# Designing a nanobody against a PLAT/LH2 domain protein

The target is a PLAT/LH2 domain-containing protein from an unclassified Polyangium.

Target sequence: MARDYLISARTCSVEDADNDDSYIYLTINGSTGRLNNHHLHSPSRDDFETGATDVYRINAPNLGTIRNMIVRISGNDGWCFEWIKVTDVATGANWRVTYNAFIDGDSEWPPIVYCPLEGRHEGVCSAQ

Starting nanobody, numbered sequentially like the target: QVQLVESGGGLVQPGGSLRLSCAASRSVSDFFFSGWYRQAPGKERESVASHFIGGSTIYADSVKGRFTISRDNAKNTVYLQMNSLKPEDTAVYYCTTFGIGGADFSWGQGTQVTVSS

Structure prediction before any mutation:
Amino acid sequence: MARDYLISARTCSVEDADNDDSYIYLTINGSTGRLNNHHLHSPSRDDFETGATDVYRINAPNLGTIRNMIVRISGNDGWCFEWIKVTDVATGANWRVTYNAFIDGDSEWPPIVYCPLEGRHEGVCSAQ
Amino acid sequence: QVQLVESGGGLVQPGGSLRLSCAASRSVSDFFFSGWYRQAPGKERESVASHFIGGSTIYADSVKGRFTISRDNAKNTVYLQMNSLKPEDTAVYYCTTFGIGGADFSWGQGTQVTVSS
């Protein structure tokens, strides 16, 4: 069964934190379903401005309890994010992962951040 | 965090009406999402009414035509008008909001609604 989820993402307040020229993809692995490589984008707004919180309404399979999230960047620009939060609209349950660092599409750095939750509603991400 | 305080619950007979209020602890410029949820004893919390920025409003099938969500942005308050109440509407009612600008949702204590003959 498809459900509405709210995805919110906070861009860091530091210089050059914003993302202008890259694509941000989110994977959410849940106990009953998965959102795979979803492009976080709003056609009517500039996404990921410095110090801003962006919010997205998405439709996905029932994900159940969120086990982890994976953030991937593609392109030539970096992005500094403080946190990402997923909210199940049907129940109000939510999960928050924190990074407070850059994800970068440069060939020197892996463009992937892994965010385990391990049965918790709050988790800390690390670069892969 | 934005704290939310629900009020307006009470005891009412079947067929009666109540209006619930949800006041935010501080001013926010725009809410992306506002919602009312309820939880009856021994049951999981469920969505009753949801309002998304851009005007989309979704109601649970069990309350369609009877409940109306509304918002007063000047007062930072969300409302739930509950008409034609039934015993199965008995629950603690909670509100929540999802704001642009970094506000995190928090759950308040809720307000009890009891529909009893």

All structures and binding outcomes here were computed, and none was measured.

## CDR1 and CDR2

The first mutant combined F32W in CDR1, S56K in CDR2 and D104E in CDR3, and was predicted to bind far worse than its parent, the starting design. F32 had lain against the target's L6, V55, Y56 and R57, S56 had hydrogen-bonded to R57, and D104 had formed salt bridges with K85 and R96. The mutant had no reliable pose. Lysine beside arginine could be repulsive, but no single replacement could be blamed.

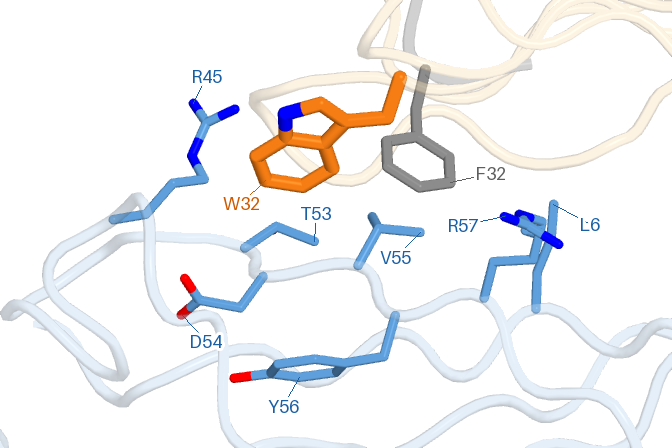
F32W near target L6, V55, Y56 and R57, with the old side chain gray, the new one orange and target residues blue. Only one of the repeated predictions is pictured each time, with dashes for its possible hydrogen bonds; only those that persist from model to model count as bonds in the text.

I58S, in CDR2, left predicted binding about the same. Isoleucine had only grazed the target's D4 and R57, and serine grazed D4 alone, suggesting that this peripheral side chain contributed little. The parent stayed.

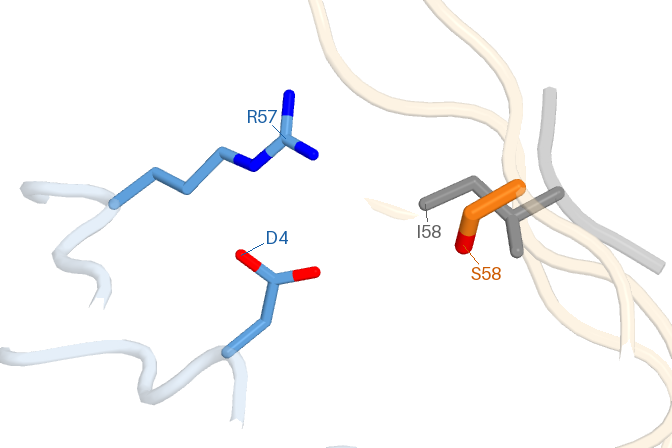
I58S beside target D4 and R57.

With F33L in CDR1, the nanobody was expected to be a much stronger binder. Phenylalanine had touched the target's L6 and V89, while leucine kept only V89. Elsewhere, the binder's A103 gained contact with W83 and a backbone hydrogen bond to K85, although Y37 and G102 lost contacts. The smaller hydrophobic side chain may have let the loops settle more comfortably. This mutant became the parent.

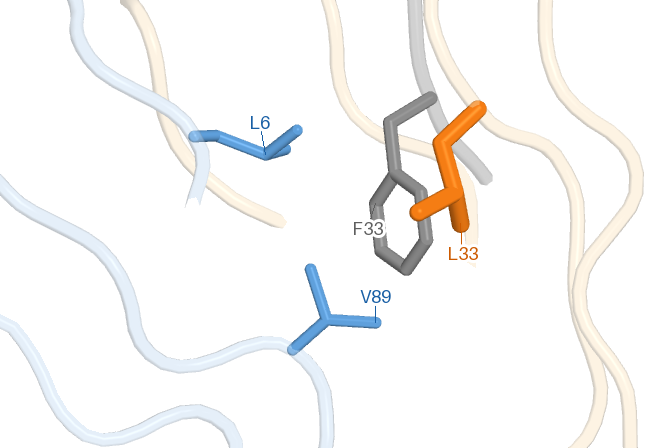
F33L beside target L6 and V89.

F52W, in CDR2, came out far behind in the prediction. Tryptophan kept phenylalanine's contacts with the target's D4 and R57 and added L6 and V89. The binder's framework gained contacts with T91, but its F32 lost Y56, L33 lost V89 and I58 lost D4. The larger ring seemed to win its contacts at its neighbors' expense.

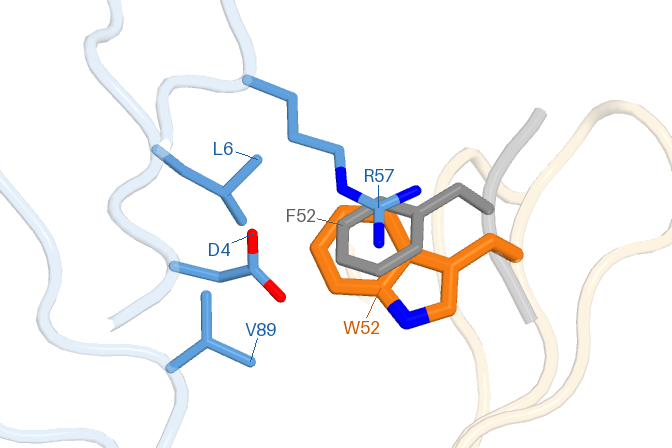
F52W among target D4, L6, R57 and V89.

Pairing S34A in CDR1 with S56D made no real difference to predicted binding. Neither residue at 34 touched the target steadily. Aspartate at 56 turned a hydrogen bond with the target's R57 into a salt bridge, perhaps gaining little because charged groups must shed water to pair. Neither replacement was kept.

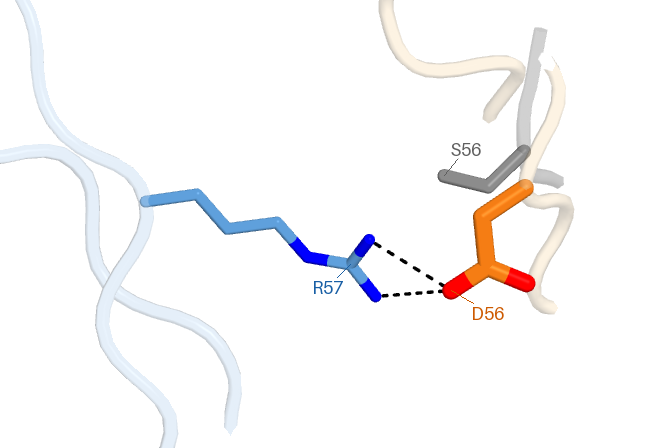
S56D beside target R57.

## CDR3 and the target's strands

A mutant with I100Y and A103S, both in CDR3, was predicted to bind much worse. Tyrosine, like isoleucine, only brushed the target's T53 and V55, and it also grazed the target's R45. Serine gave up alanine's packing on W83 and backbone hydrogen bond to K85. A polar group may suit that aromatic surface poorly, though either replacement could have been responsible.

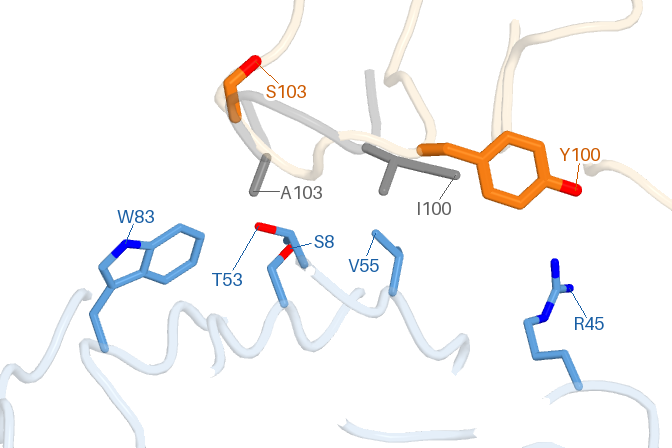
A103S and I100Y near target T53, V55 and W83.

S56D, this time with F105L in CDR3, came out ahead in the prediction. Aspartate rested against the target's R57 and formed a salt bridge, while leucine took over phenylalanine's contact with T87. The binder's L33 now reached L6, although I58 lost its packing and A103 its hydrogen bond. A smaller residue at 105 may have eased the fit, but it was never tested alone. Both replacements entered the parent.

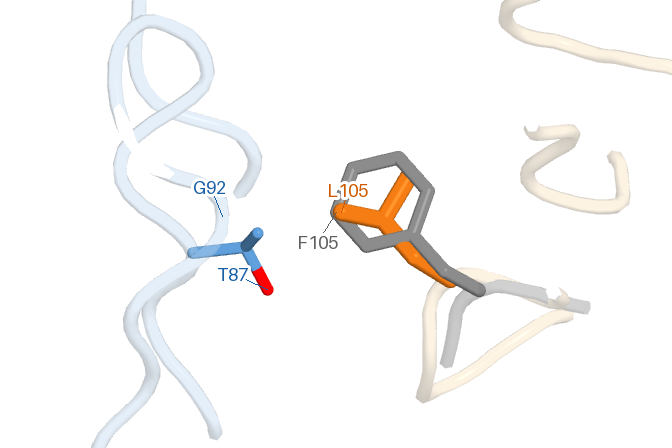
F105L beside target T87 and G92.

The CDR3 pair F98I and I100T was expected to give a far weaker binder. F98 had spanned the target's L6, V55 and T87, whereas isoleucine reached only L6. Position 100 remained marginal, and the binder's G102 lost a backbone hydrogen bond to S8. A shorter, branched side chain probably could not cover the same surface as the ring.

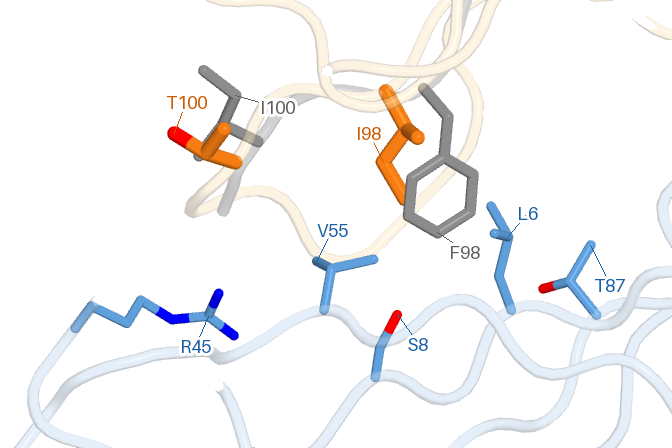
F98I and I100T near target L6, S8, V55 and T87.

I100F with L105P also fell far behind in the prediction. I100 had skimmed the target's V55 and L105 had rested on T87, but the mutant could not be placed with confidence. Added bulk or proline's constrained backbone might have disturbed CDR3.

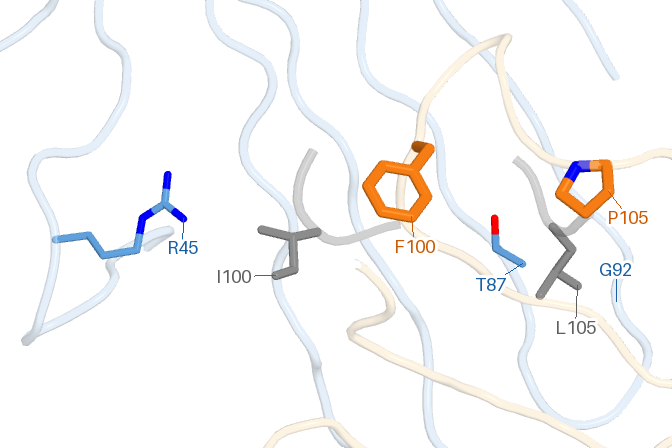
I100F and L105P laid onto the parent's pose, near target R45, T87 and G92.

Combining F98L and L105G gave a design predicted to bind far worse, with no dependable pose. The original residues had together covered the target's L6, V55 and T87. Shrinking both removed hydrophobic surface, and glycine may also have loosened the loop.

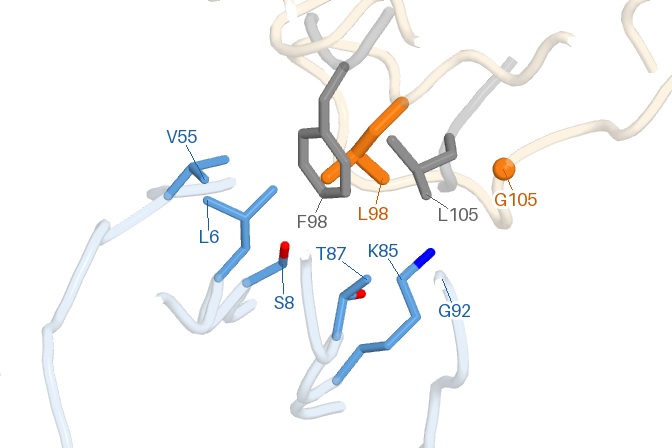
F98L and L105G near target L6, V55 and T87.

## Across the loops, from R57 to W83

The mutant carrying S34A, D56S and the CDR3 replacement G99L was expected to be a stronger binder. Position 34 still made no steady contact, serine restored the hydrogen bond to the target's R57 in place of the salt bridge, and leucine grazed V55 just as glycine had. These contacts did not explain the gain. Replacing glycine might have steadied CDR3, but that effect was not isolated. All three replacements were carried forward.

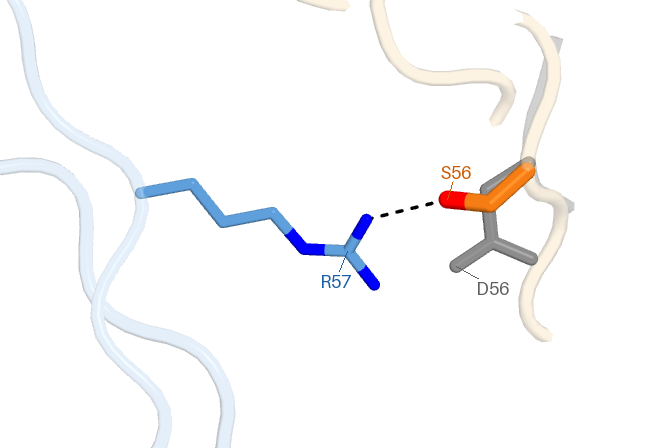
D56S beside target R57.

S50F, in CDR2, finished level with the parent in the prediction. Phenylalanine pressed against the target's V89, which serine had hardly reached, and the binder's Y37 gained T91. However, its F52 lost V89, so one ring apparently just stood in for another. The parent was unchanged.

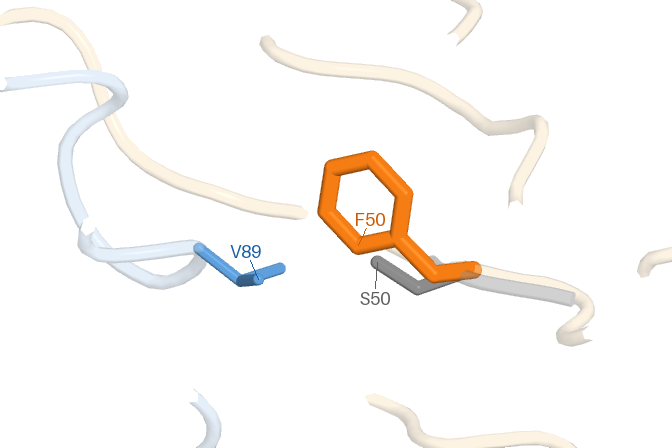
S50F beside target V89.

A103Y was predicted to bind worse. Tyrosine kept alanine's contact with the target's W83 and added packing and hydrogen bonds with K85 and R96. The richer contacts did not account for the result, though fitting a large ring there may have carried a cost.

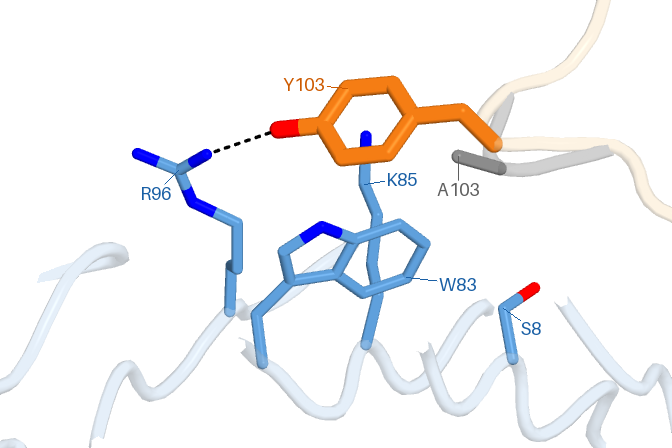
A103Y among target S8, W83, K85 and R96.

Together, S56N, F98P and the CDR3 replacement G101P came out far behind in the prediction. In the parent, S56 had bonded to the target's R57, F98 had covered L6 and V55, and G101 had skimmed T53 and V55. No trustworthy pose emerged, possibly because the ring was gone and two prolines restricted the loop.

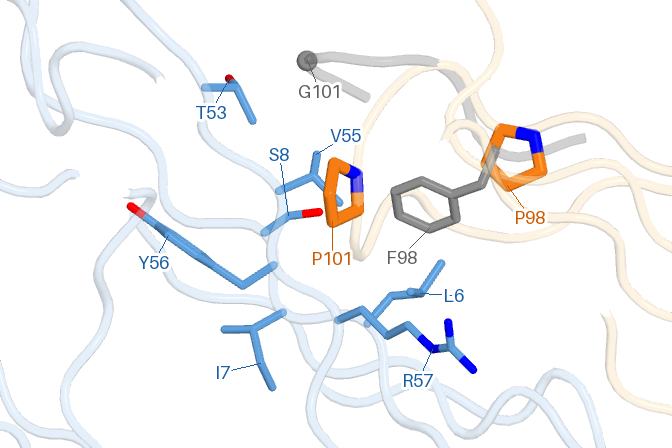
F98P and G101P laid onto the parent's pose, near target L6, T53 and V55.

Predicted binding hardly moved with L33M. Methionine touched the target's L6 and V89 just as leucine had, consistent with a site that suits a medium-sized hydrophobic side chain. Leucine was retained.

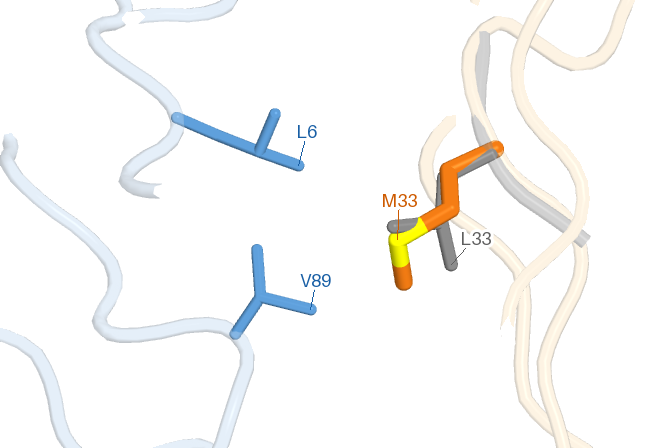
L33M beside target L6 and V89.

The mutant with I58L, F98I and L99I was expected to be a weaker binder. L58 settled against the target's D4, and position 99 still only brushed V55. Isoleucine at 98 held V55 but lost L6, again covering less than phenylalanine. The binder's F52 also lost D4, and G102 lost its bond to S8. The parent stayed.

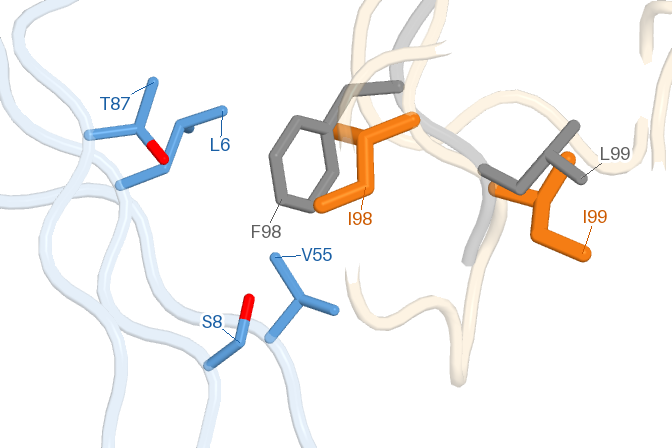
F98I and L99I near target L6, S8, V55 and T87.

## The interface as a whole

The best design carried F33L, S34A, G99L and F105L. It had a confidently modelled interface and was predicted to bind far better than the starting nanobody.

Final sequence: QVQLVESGGGLVQPGGSLRLSCAASRSVSDFFLAGWYRQAPGKERESVASHFIGGSTIYADSVKGRFTISRDNAKNTVYLQMNSLKPEDTAVYYCTTFLIGGADLSWGQGTQVTVSS

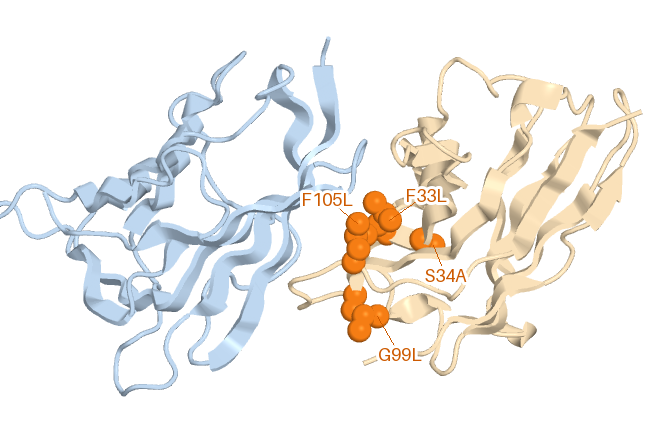
The final complex, with the target pale blue, the binder pale orange and side chains that differ from the start as orange spheres.

The predictions favor hydrophobic side chains of the right size over the target's L6, V55 and V89. On the binder, that means keeping phenylalanine at 32, 52 and 98, with leucine or methionine at 33. Every mutant that replaced F98 fell behind, although each carried other replacements too. In CDR3, the favored design has a small alanine at 103 against the target's W83, leucine at 105 against T87, and leucine at 99.

Polar contacts complete the modelled interface. The binder's S56 bonds to the target's R57, where aspartate also appears acceptable. Its D104 pairs with K85, and its G102 backbone bonds to S8. Framework residues Y37, S47 and R45 hold the target's loop backbone at V89, A90 and T91, respectively.

The predictions argue against enlarging the binder's F52 to tryptophan or A103 to tyrosine and, less directly, against prolines in CDR3. They favor a good fit among neighboring side chains over extra contacts from any one of them.